The target is a bacterial 7,8-dihydroneopterin aldolase, with this sequence: MSRDIVYIRDLQVETIIGIYDWERKIKQTVSIDIEMATDIAKAAKSDNIEDALNYKAVGKRIIKLVADSEYQLIETMVETIAQIVLKEFNVNWLRLRVSKPGALRGAKDVGIVIERQNAE

The starting design, a minibinder of 73 residues, had this sequence: GEPDYEENERRYQRYLYKSFMLLRQAFYRAFEGLEITDEEEQEMHSAIVDFLVGGNLEKLRRIFIYLARRAAQ

Backbone model:
Amino acid sequence: MSRDIVYIRDLQVETIIGIYDWERKIKQTVSIDIEMATDIAKAAKSDNIEDALNYKAVGKRIIKLVADSEYQLIETMVETIAQIVLKEFNVNWLRLRVSKPGALRGAKDVGIVIERQNAE
Amino acid sequence: GEPDYEENERRYQRYLYKSFMLLRQAFYRAFEGLEITDEEEQEMHSAIVDFLVGGNLEKLRRIFIYLARRAAQ
């Protein structure tokens, strides 16, 4: 049941997020963590960058998607990121967290964690 | 270079949101012990944003005075 993971932690992106009128007027910083299953054995054997998951491209794609977005719900943002990564990159499984620091008085952050995989 | 204005805009937005967080913390500190309702909290958030984004101090003054009077009761 083990799997190799490439991860990005605490990718900070400024975006419009939330349902309240004031939230539509100011970009909030969200924190994004993503874990992606990948075949590191192939890349390690070949030492060829084309055999490795391009996590830099994944990160840039996520930044652009989120920074250009105006979602009301974190649920929509999280699902959209997941589906784009699964569709556009060679990733068959991911675990993704999106959080809003300071969204609840007394809490460091509030967020959503999902796991998604391709149906095959 | 000059194409950096998108990055500068993101830095500005990040700084603006940090200012919001600081002002909100100051409100919570000022009214420590007062049970602030959800509606009052959203009015406070809205007032802080209108001040930071649009320079409207009047709304911020009104919510502060309102909460101060509630705290004195």

The site on the target combined an exposed stretch from Tyr20 to Lys27, nearby strand residues including Glu14, Gln28 and Pro101, and a loop carrying Gly102 and Arg105. From the binder's first helix, Gln13 lay against the target's Glu14 and Lys27, and Arg14 formed a salt bridge with that glutamate. Further along, Leu16, Tyr17, Phe20, Arg24 and Tyr28 met the target's Ile26, Gln28, Trp22, Gly102 and Arg105, respectively. From the second helix, Gln42, His45, Ser46 and Val49 gathered around the target's Trp22, while Asp50 paired with its Lys25.

Every structure and binding outcome described here was computed, not measured. Each design added mutations to the best binder so far, called the working design, and was compared with it.

## Design 1

With L34K, E41K and H45R, the binder was much less likely to bind, by the model. No reliable pose emerged, so the new contacts were unknown. The binder's Leu34 and Glu41 had grazed the target's Arg105, and its His45 had rested on the target's Trp22. Two lysines near an arginine may have caused repulsion. The starting sequence remained the working design.

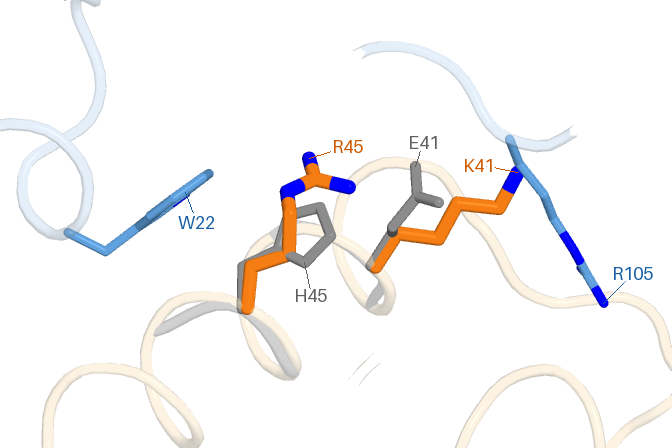
H45R and E41K laid onto the earlier pose near the target's Trp22 and Arg105, with old side chains gray, new ones orange and target residues blue. Throughout, dashed lines are the polar contacts of just the one model drawn; a bond that most other predictions lack is treated as absent in the text.

## Design 2

R14L, L16V, R24F and Y28F made the modelled interaction far weaker and were dropped. Again, the binder could not be placed with confidence. Leucine cannot replace Arg14's salt bridge to the target's Glu14, nor phenylalanine Arg24's hydrogen bond to the target's Gly102 backbone. Valine also offers less reach toward the target's Ile26. Any of these could have contributed.

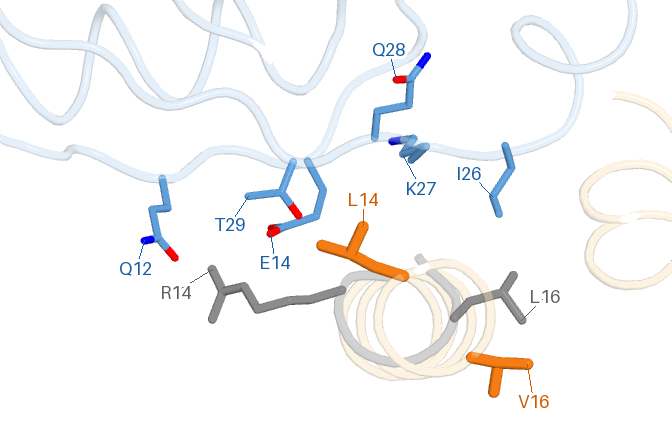
R14L and L16V laid onto the earlier pose, near the target's Glu14, Ile26 and Lys27.

## Design 3

The combination of R24Y, I36W and D50Y weakened the modelled interaction. The binder's Tyr50 hydrogen-bonded to the target's Asp21 and leaned on Lys25, but the salt bridge was gone, as was the binder's Val49 contact with that lysine. At binder position 24, a hold on the target's Gly102 became a faint touch on Arg105, which Trp36 also only grazed. The new contacts apparently did not repay the losses, and nothing was kept.

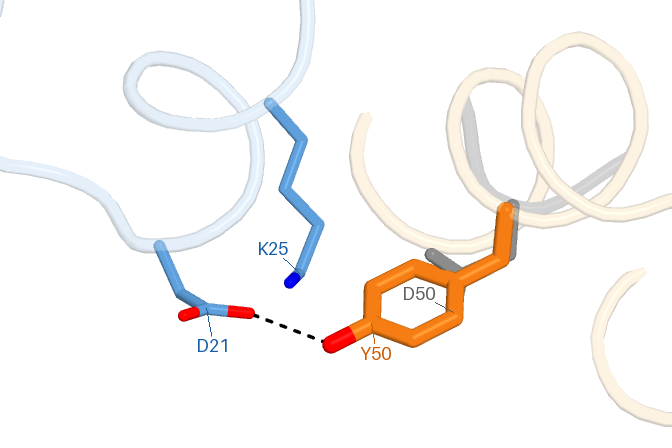
D50Y beside the target's Asp21 and Lys25.

## Design 4

Y17F, R24E, Y28F and H45Y left the modelled interaction about as strong as before. The binder's Phe17 gave up a hydrogen bond to the target's Gln28 but packed against Gln28, Thr29 and Pro101. Its Phe28 and Tyr45 kept rings against the target's Arg105 and Trp22, while its Glu24 made no lasting contact. Either the lost bonds mattered little or broader packing offset them. The working design stayed as it was.

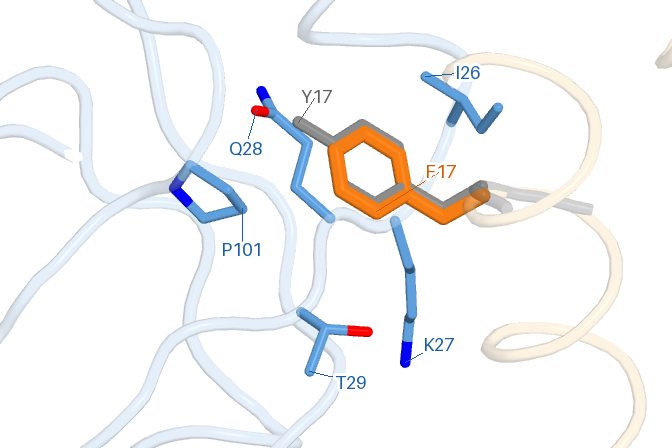
Y17F with the target's Gln28, Thr29 and Pro101.

## Design 5

After I36M, S46A and V53L, the modelled interaction got stronger. The binder's Val53 had hardly reached the target's Lys25, whereas the longer Leu53 packed against it. Lysine's charged tip sits on a hydrocarbon stem, which makes a good partner for leucine. The binder's Ala46 touched the target's Trp22 less than serine had, though alanine generally favors a helix. Met36 only skimmed the target's Arg105, but the binder's Leu34 gained a backbone hydrogen bond to it. All three mutations entered the working design, with their separate shares unresolved.

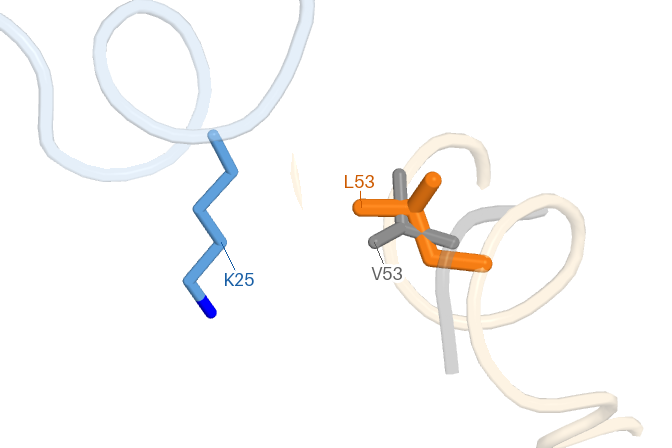
V53L next to the target's Lys25.

## Design 6

Q13I, L34V and E41L produced a binder that the model found less likely to bind. Its Ile13 still met the target's Glu14 and Lys27, and its Val34 kept the backbone bond to the target's Arg105, while Leu41 made no steady contact. However, the neighboring Arg14 lost its salt bridge to the target's Glu14. That loss may have outweighed new packing between the binder's Phe20 and the target's Ile26. The mutations were discarded.

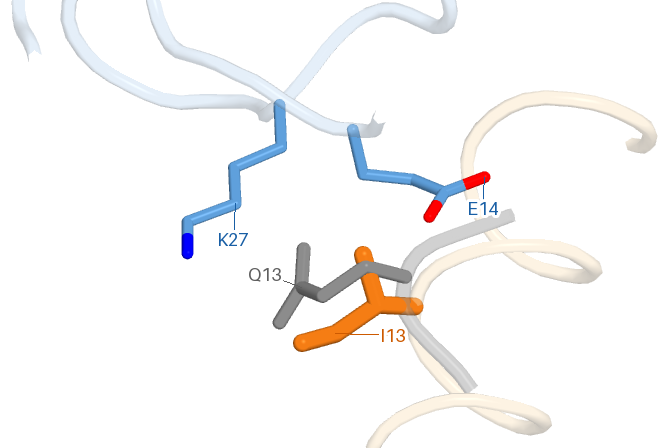
Q13I beside the target's Glu14 and Lys27.

## Design 7

The modelled interaction was weaker with Y28W, Q42L and H45T, so they were set aside. The binder's Trp28 packed on the target's Arg105 and added a backbone hydrogen bond. Its Leu42 still met the target's Tyr20 but could not hydrogen-bond to Trp22, against which Thr45 offered a smaller surface than histidine. The binder's Arg24 also stopped packing on the target's Gly102. These losses plausibly exceeded the gain.

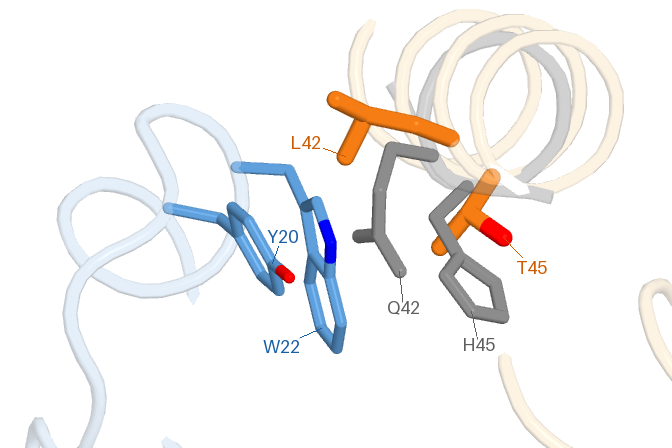
Q42L and H45T with the target's Tyr20 and Trp22.

## Design 8

R24N, E32A, L34M and L53V lowered the modelled likelihood of binding. Back at valine, binder position 53 only brushed the target's Lys25 and Ile26, consistent with leucine's reach being useful. The short Asn24 lost hold of the target's Gly102, and Met34 lacked the backbone bond to the target's Arg105, which Ala32 merely grazed. With several contacts thinning together, no single cause stood out. The working design was unchanged.

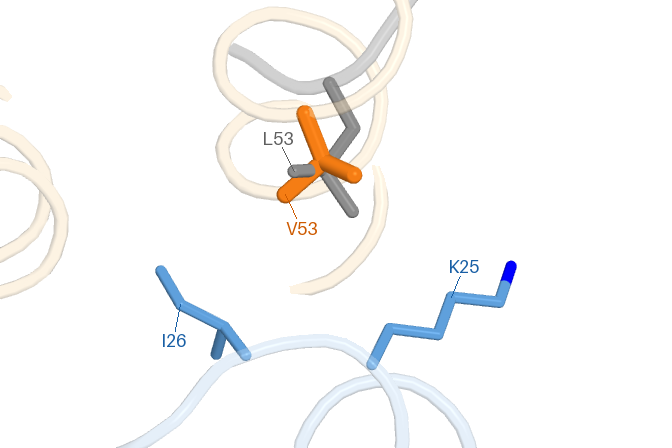
L53V near the target's Lys25 and Ile26.

## Design 9

Together, Q13H, M21R, R24Q and Y28W strengthened the modelled interaction, and this became the working design. The binder's Arg21 packed on the target's Pro101 and Gly102, where methionine had scarcely touched the proline. Gln24 preserved the hydrogen bond to the target's Gly102 backbone, and His13 kept glutamine's contacts with the target's Glu14 and Lys27.

The binder's Trp28 again added a backbone bond to the target's Arg105 while packing against it, a natural pairing of a broad ring with arginine. Fuller coverage of this loop may explain the gain, but Y28W had also appeared in design 7, so it did not guarantee one.

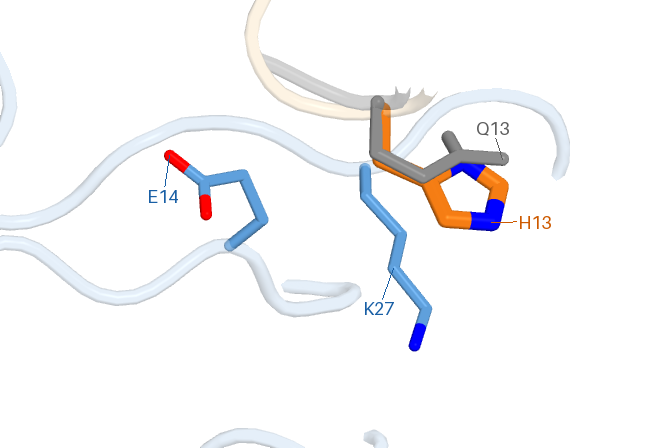
Q13H between the target's Glu14 and Lys27.

## Design 10

R10F, Y17H, L34E and A46F sharply weakened the modelled interaction. The binder's Phe10 lost arginine's contact with the target's Ile63. His17 exchanged tyrosine's hydrogen bond to the target's Pro101 backbone for bonds to Thr29, and Glu34 retained the backbone bond to the target's Arg105. The bulky Phe46 packed on the target's Trp22, but the binder's Asp50 lost its salt bridge and its Arg21 traded packing on Pro101 for hydrogen bonds. Extra bonds evidently did not ensure a better fit, and the design was dropped.

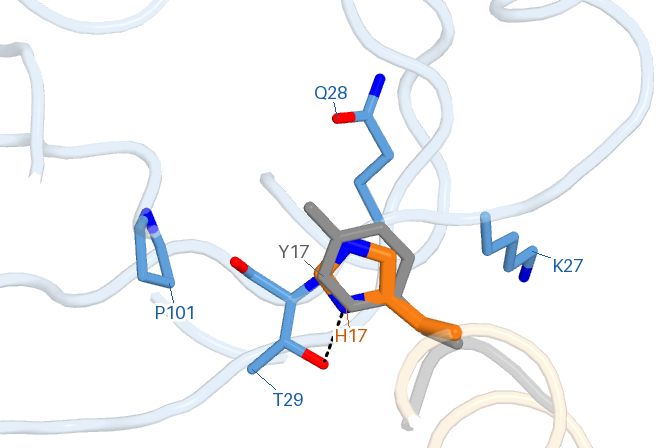
Y17H among the target's Gln28, Thr29 and Pro101.

## Design 11

By the model, F20R, E41R and D50E made binding far less likely, and none was retained. There was no dependable pose to inspect. F20R replaced the ring against the target's Trp22 with a charge, and E41R put a positive charge near the target's Arg105. Both seem more disruptive than D50E, which kept an acid available for the target's Lys25, but that is an inference.

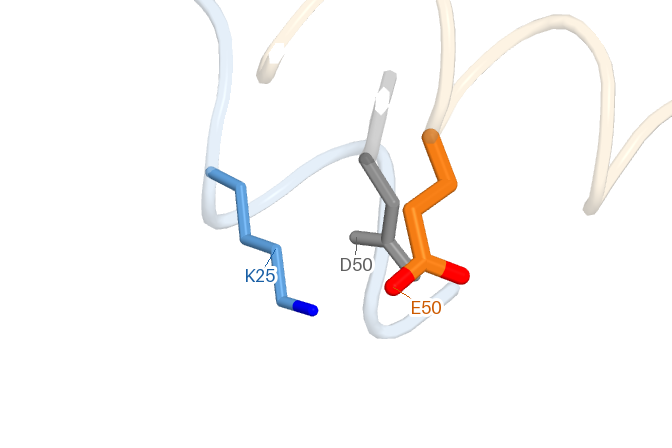
D50E laid onto the earlier pose, beside the target's Lys25.

## Design 12

E32M, Q42N, A46I and L53K gave a weaker modelled interaction and were not adopted. The binder's shorter Asn42 made only glancing contact with the target's Tyr20 and Trp22, while Met32 and Ile46 stayed marginal. Its Lys53 hydrogen-bonded to the backbone of the target's Lys25 in place of leucine's packing, and Asp50 lost its salt bridge there. The new lysine may have competed for that aspartate.

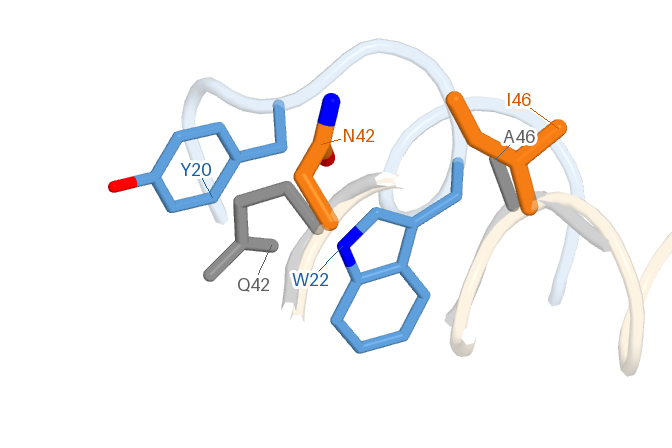
Q42N and A46I near the target's Tyr20 and Trp22.

## Design 13

A binder carrying L16I, F20Y and E32W was less likely to bind, by the model. The contacts did not explain why. Its Ile16 still packed on the target's Ile26, Tyr20 reached both the target's Trp22 and Ile26, and Trp32 gained a backbone bond to the target's Arg105. The working design stood.

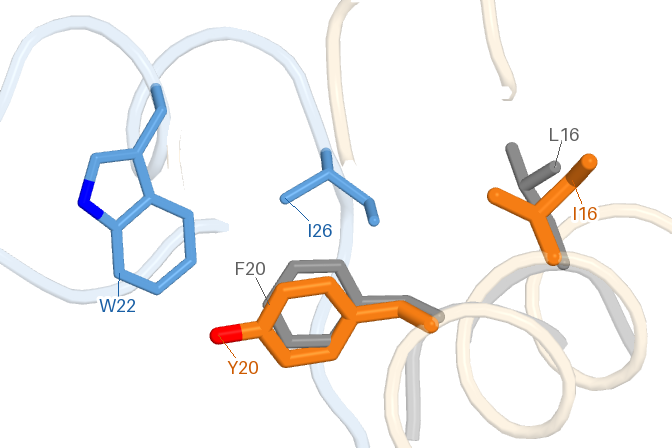
F20Y and L16I with the target's Trp22 and Ile26.

## Design 14

With W28F, F31M, E32Y and L53F, the modelled interaction became much weaker. Binder positions 28 and 31 both lost backbone hydrogen bonds to the target's Arg105, although Phe28 still packed there, and Tyr32 found no steady partner. The binder's Phe53 covered the target's Lys25 and Ile26, but its Leu16 lost contact with that isoleucine. A looser hold on the arginine was one likely cost. The set was rejected.

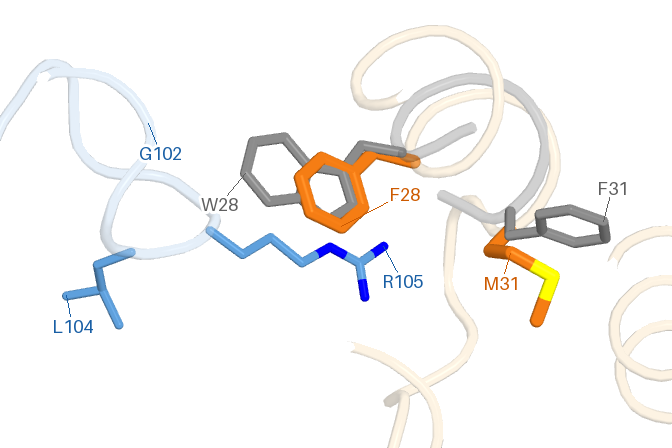
W28F and F31M by the target's Gly102, Leu104 and Arg105.

## Design 15

R10G, W28Y, M36I and Q42E reduced the modelled strength of the interaction. The binder's Gly10 had no side chain to reach the target's Ile63, and glycine tends to loosen helices. Its Tyr28 lost the backbone bond to the target's Arg105, and its Glu42 lost the hydrogen bond to the target's Trp22. Ile36 gained packing on that arginine, apparently too little to compensate, and the mutations went no further.

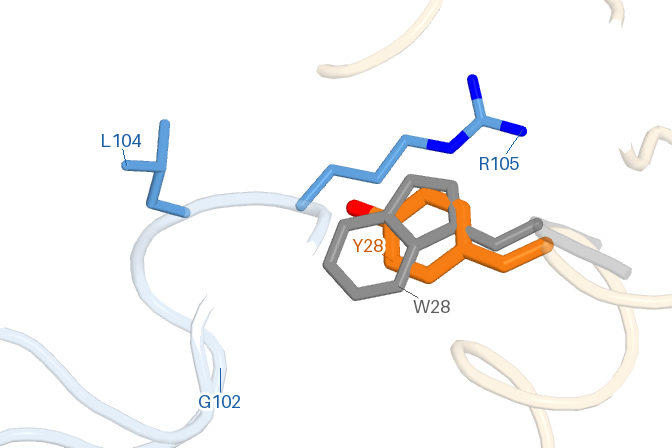
W28Y near the target's Gly102, Leu104 and Arg105.

## Design 16

The model rated binding much less likely after R14E, F20L, R21W and Q42N. R14E turned a salt bridge into two negative charges close together, the binder's new glutamate facing the target's Glu14. The binder's Leu20 packed on the target's Ile26 instead of Trp22, Trp21 hardly touched the target's Gly102, and Gln24 lost its bond to that glycine. Asn42 kept glutamine's contacts this time, so the trouble probably lay in the first helix. Nothing was carried forward.

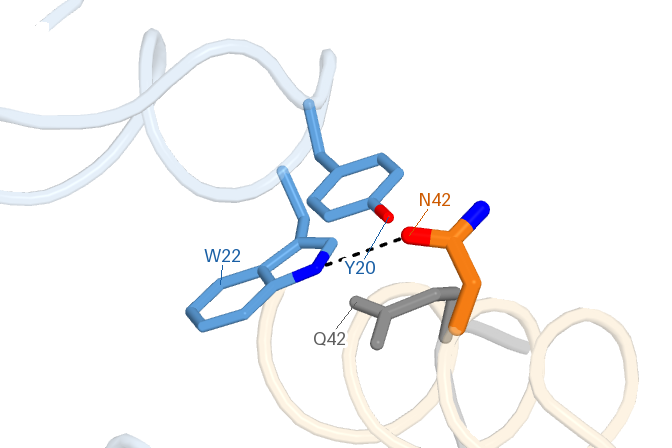
Q42N beside the target's Tyr20 and Trp22.

## Design 17

L16Y, Y17W, E41Q and Q42Y made no clear difference to the modelled interaction. The binder's Trp17 lost the bond to the target's Pro101 but spread across Trp22, Ile26, Gln28 and Thr29. Its Tyr42 packed on the target's Tyr20 and Trp22 without a hydrogen bond, and Gln41 remained peripheral. The binder's Tyr16 and Val49 both eased off the target's Ile26. Wider aromatic packing may have balanced the losses, and the working design was retained.

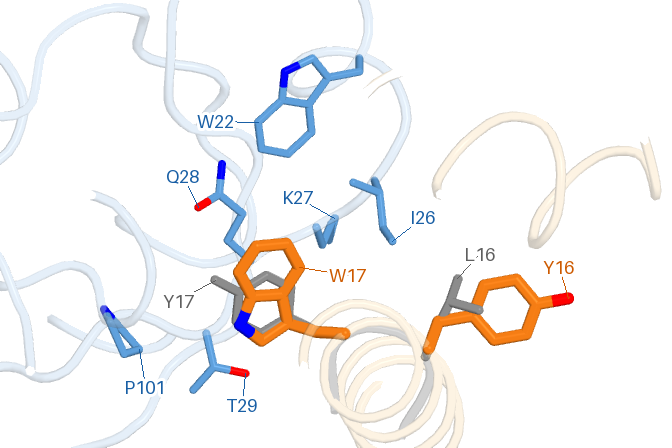
Y17W and L16Y with the target's Trp22, Ile26, Gln28 and Thr29.

## Design 18

H13D, L16F, Y17T and D50N left the modelled interaction far weaker and were discarded. The binder's Asp13 gained a salt bridge to the target's Lys27, but its neutral Asn50 lost the one to Lys25. The small Thr17 packed on the target's Glu14 and Gln28 while giving up Thr29 and Pro101, and Phe16 only skimmed the target's Ile26. One new ion pair apparently could not offset so much.

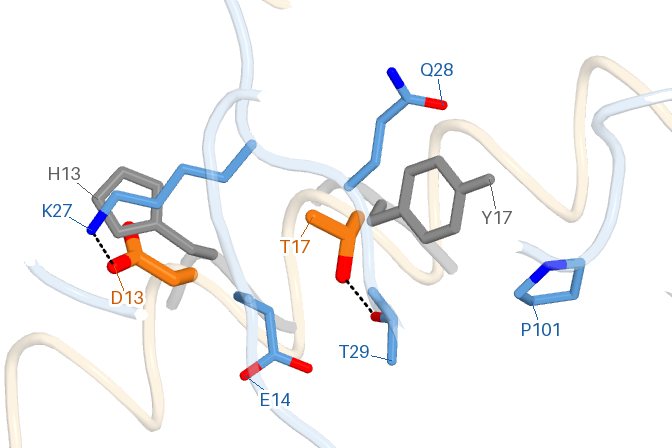
Y17T and H13D near the target's Glu14, Lys27 and Gln28.

## What the predictions favor

The best binder was design 9, which carried Q13H, M21R, R24Q, Y28W, I36M, S46A and V53L. Its interface was confidently predicted, and its modelled interaction was stronger than the starting design's.

Its sequence was: GEPDYEENERRYHRYLYKSFRLLQQAFWRAFEGLEMTDEEEQEMHAAIVDFLLGGNLEKLRRIFIYLARRAAQ

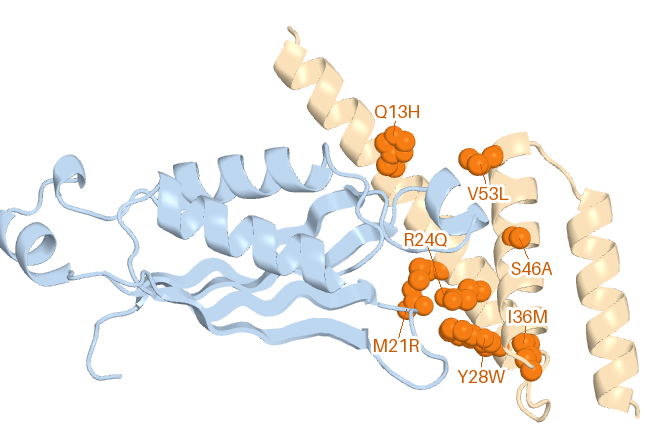
The final complex, with the target pale blue, the binder pale orange and side chains that differ from the start as orange spheres.

Mutations always came in groups, so these preferences remain inferences. On the binder's first helix, the predictions favored Arg14 opposite the target's Glu14, a large aromatic at position 17 over the target's Gln28 and Thr29, and Phe20 against its Trp22. The target's Pro101 to Arg105 stretch was best served by the binder's long Arg21, hydrogen-bonding Gln24 and broad Trp28, with backbone bonds from positions 28, 31 and 34.

On the second helix, they favored Gln42 or an aromatic there, a ring at 45 and a small residue at 46, all around the target's Trp22. The target's Lys25 was best met by Asp50 at its charge and by the nonpolar Val49 and Leu53 alongside.

The patterns to avoid were placing like charges near the target's Glu14, Lys25 or Arg105, shrinking binder position 17 below a six-membered ring, and giving up either salt bridge for new contacts elsewhere.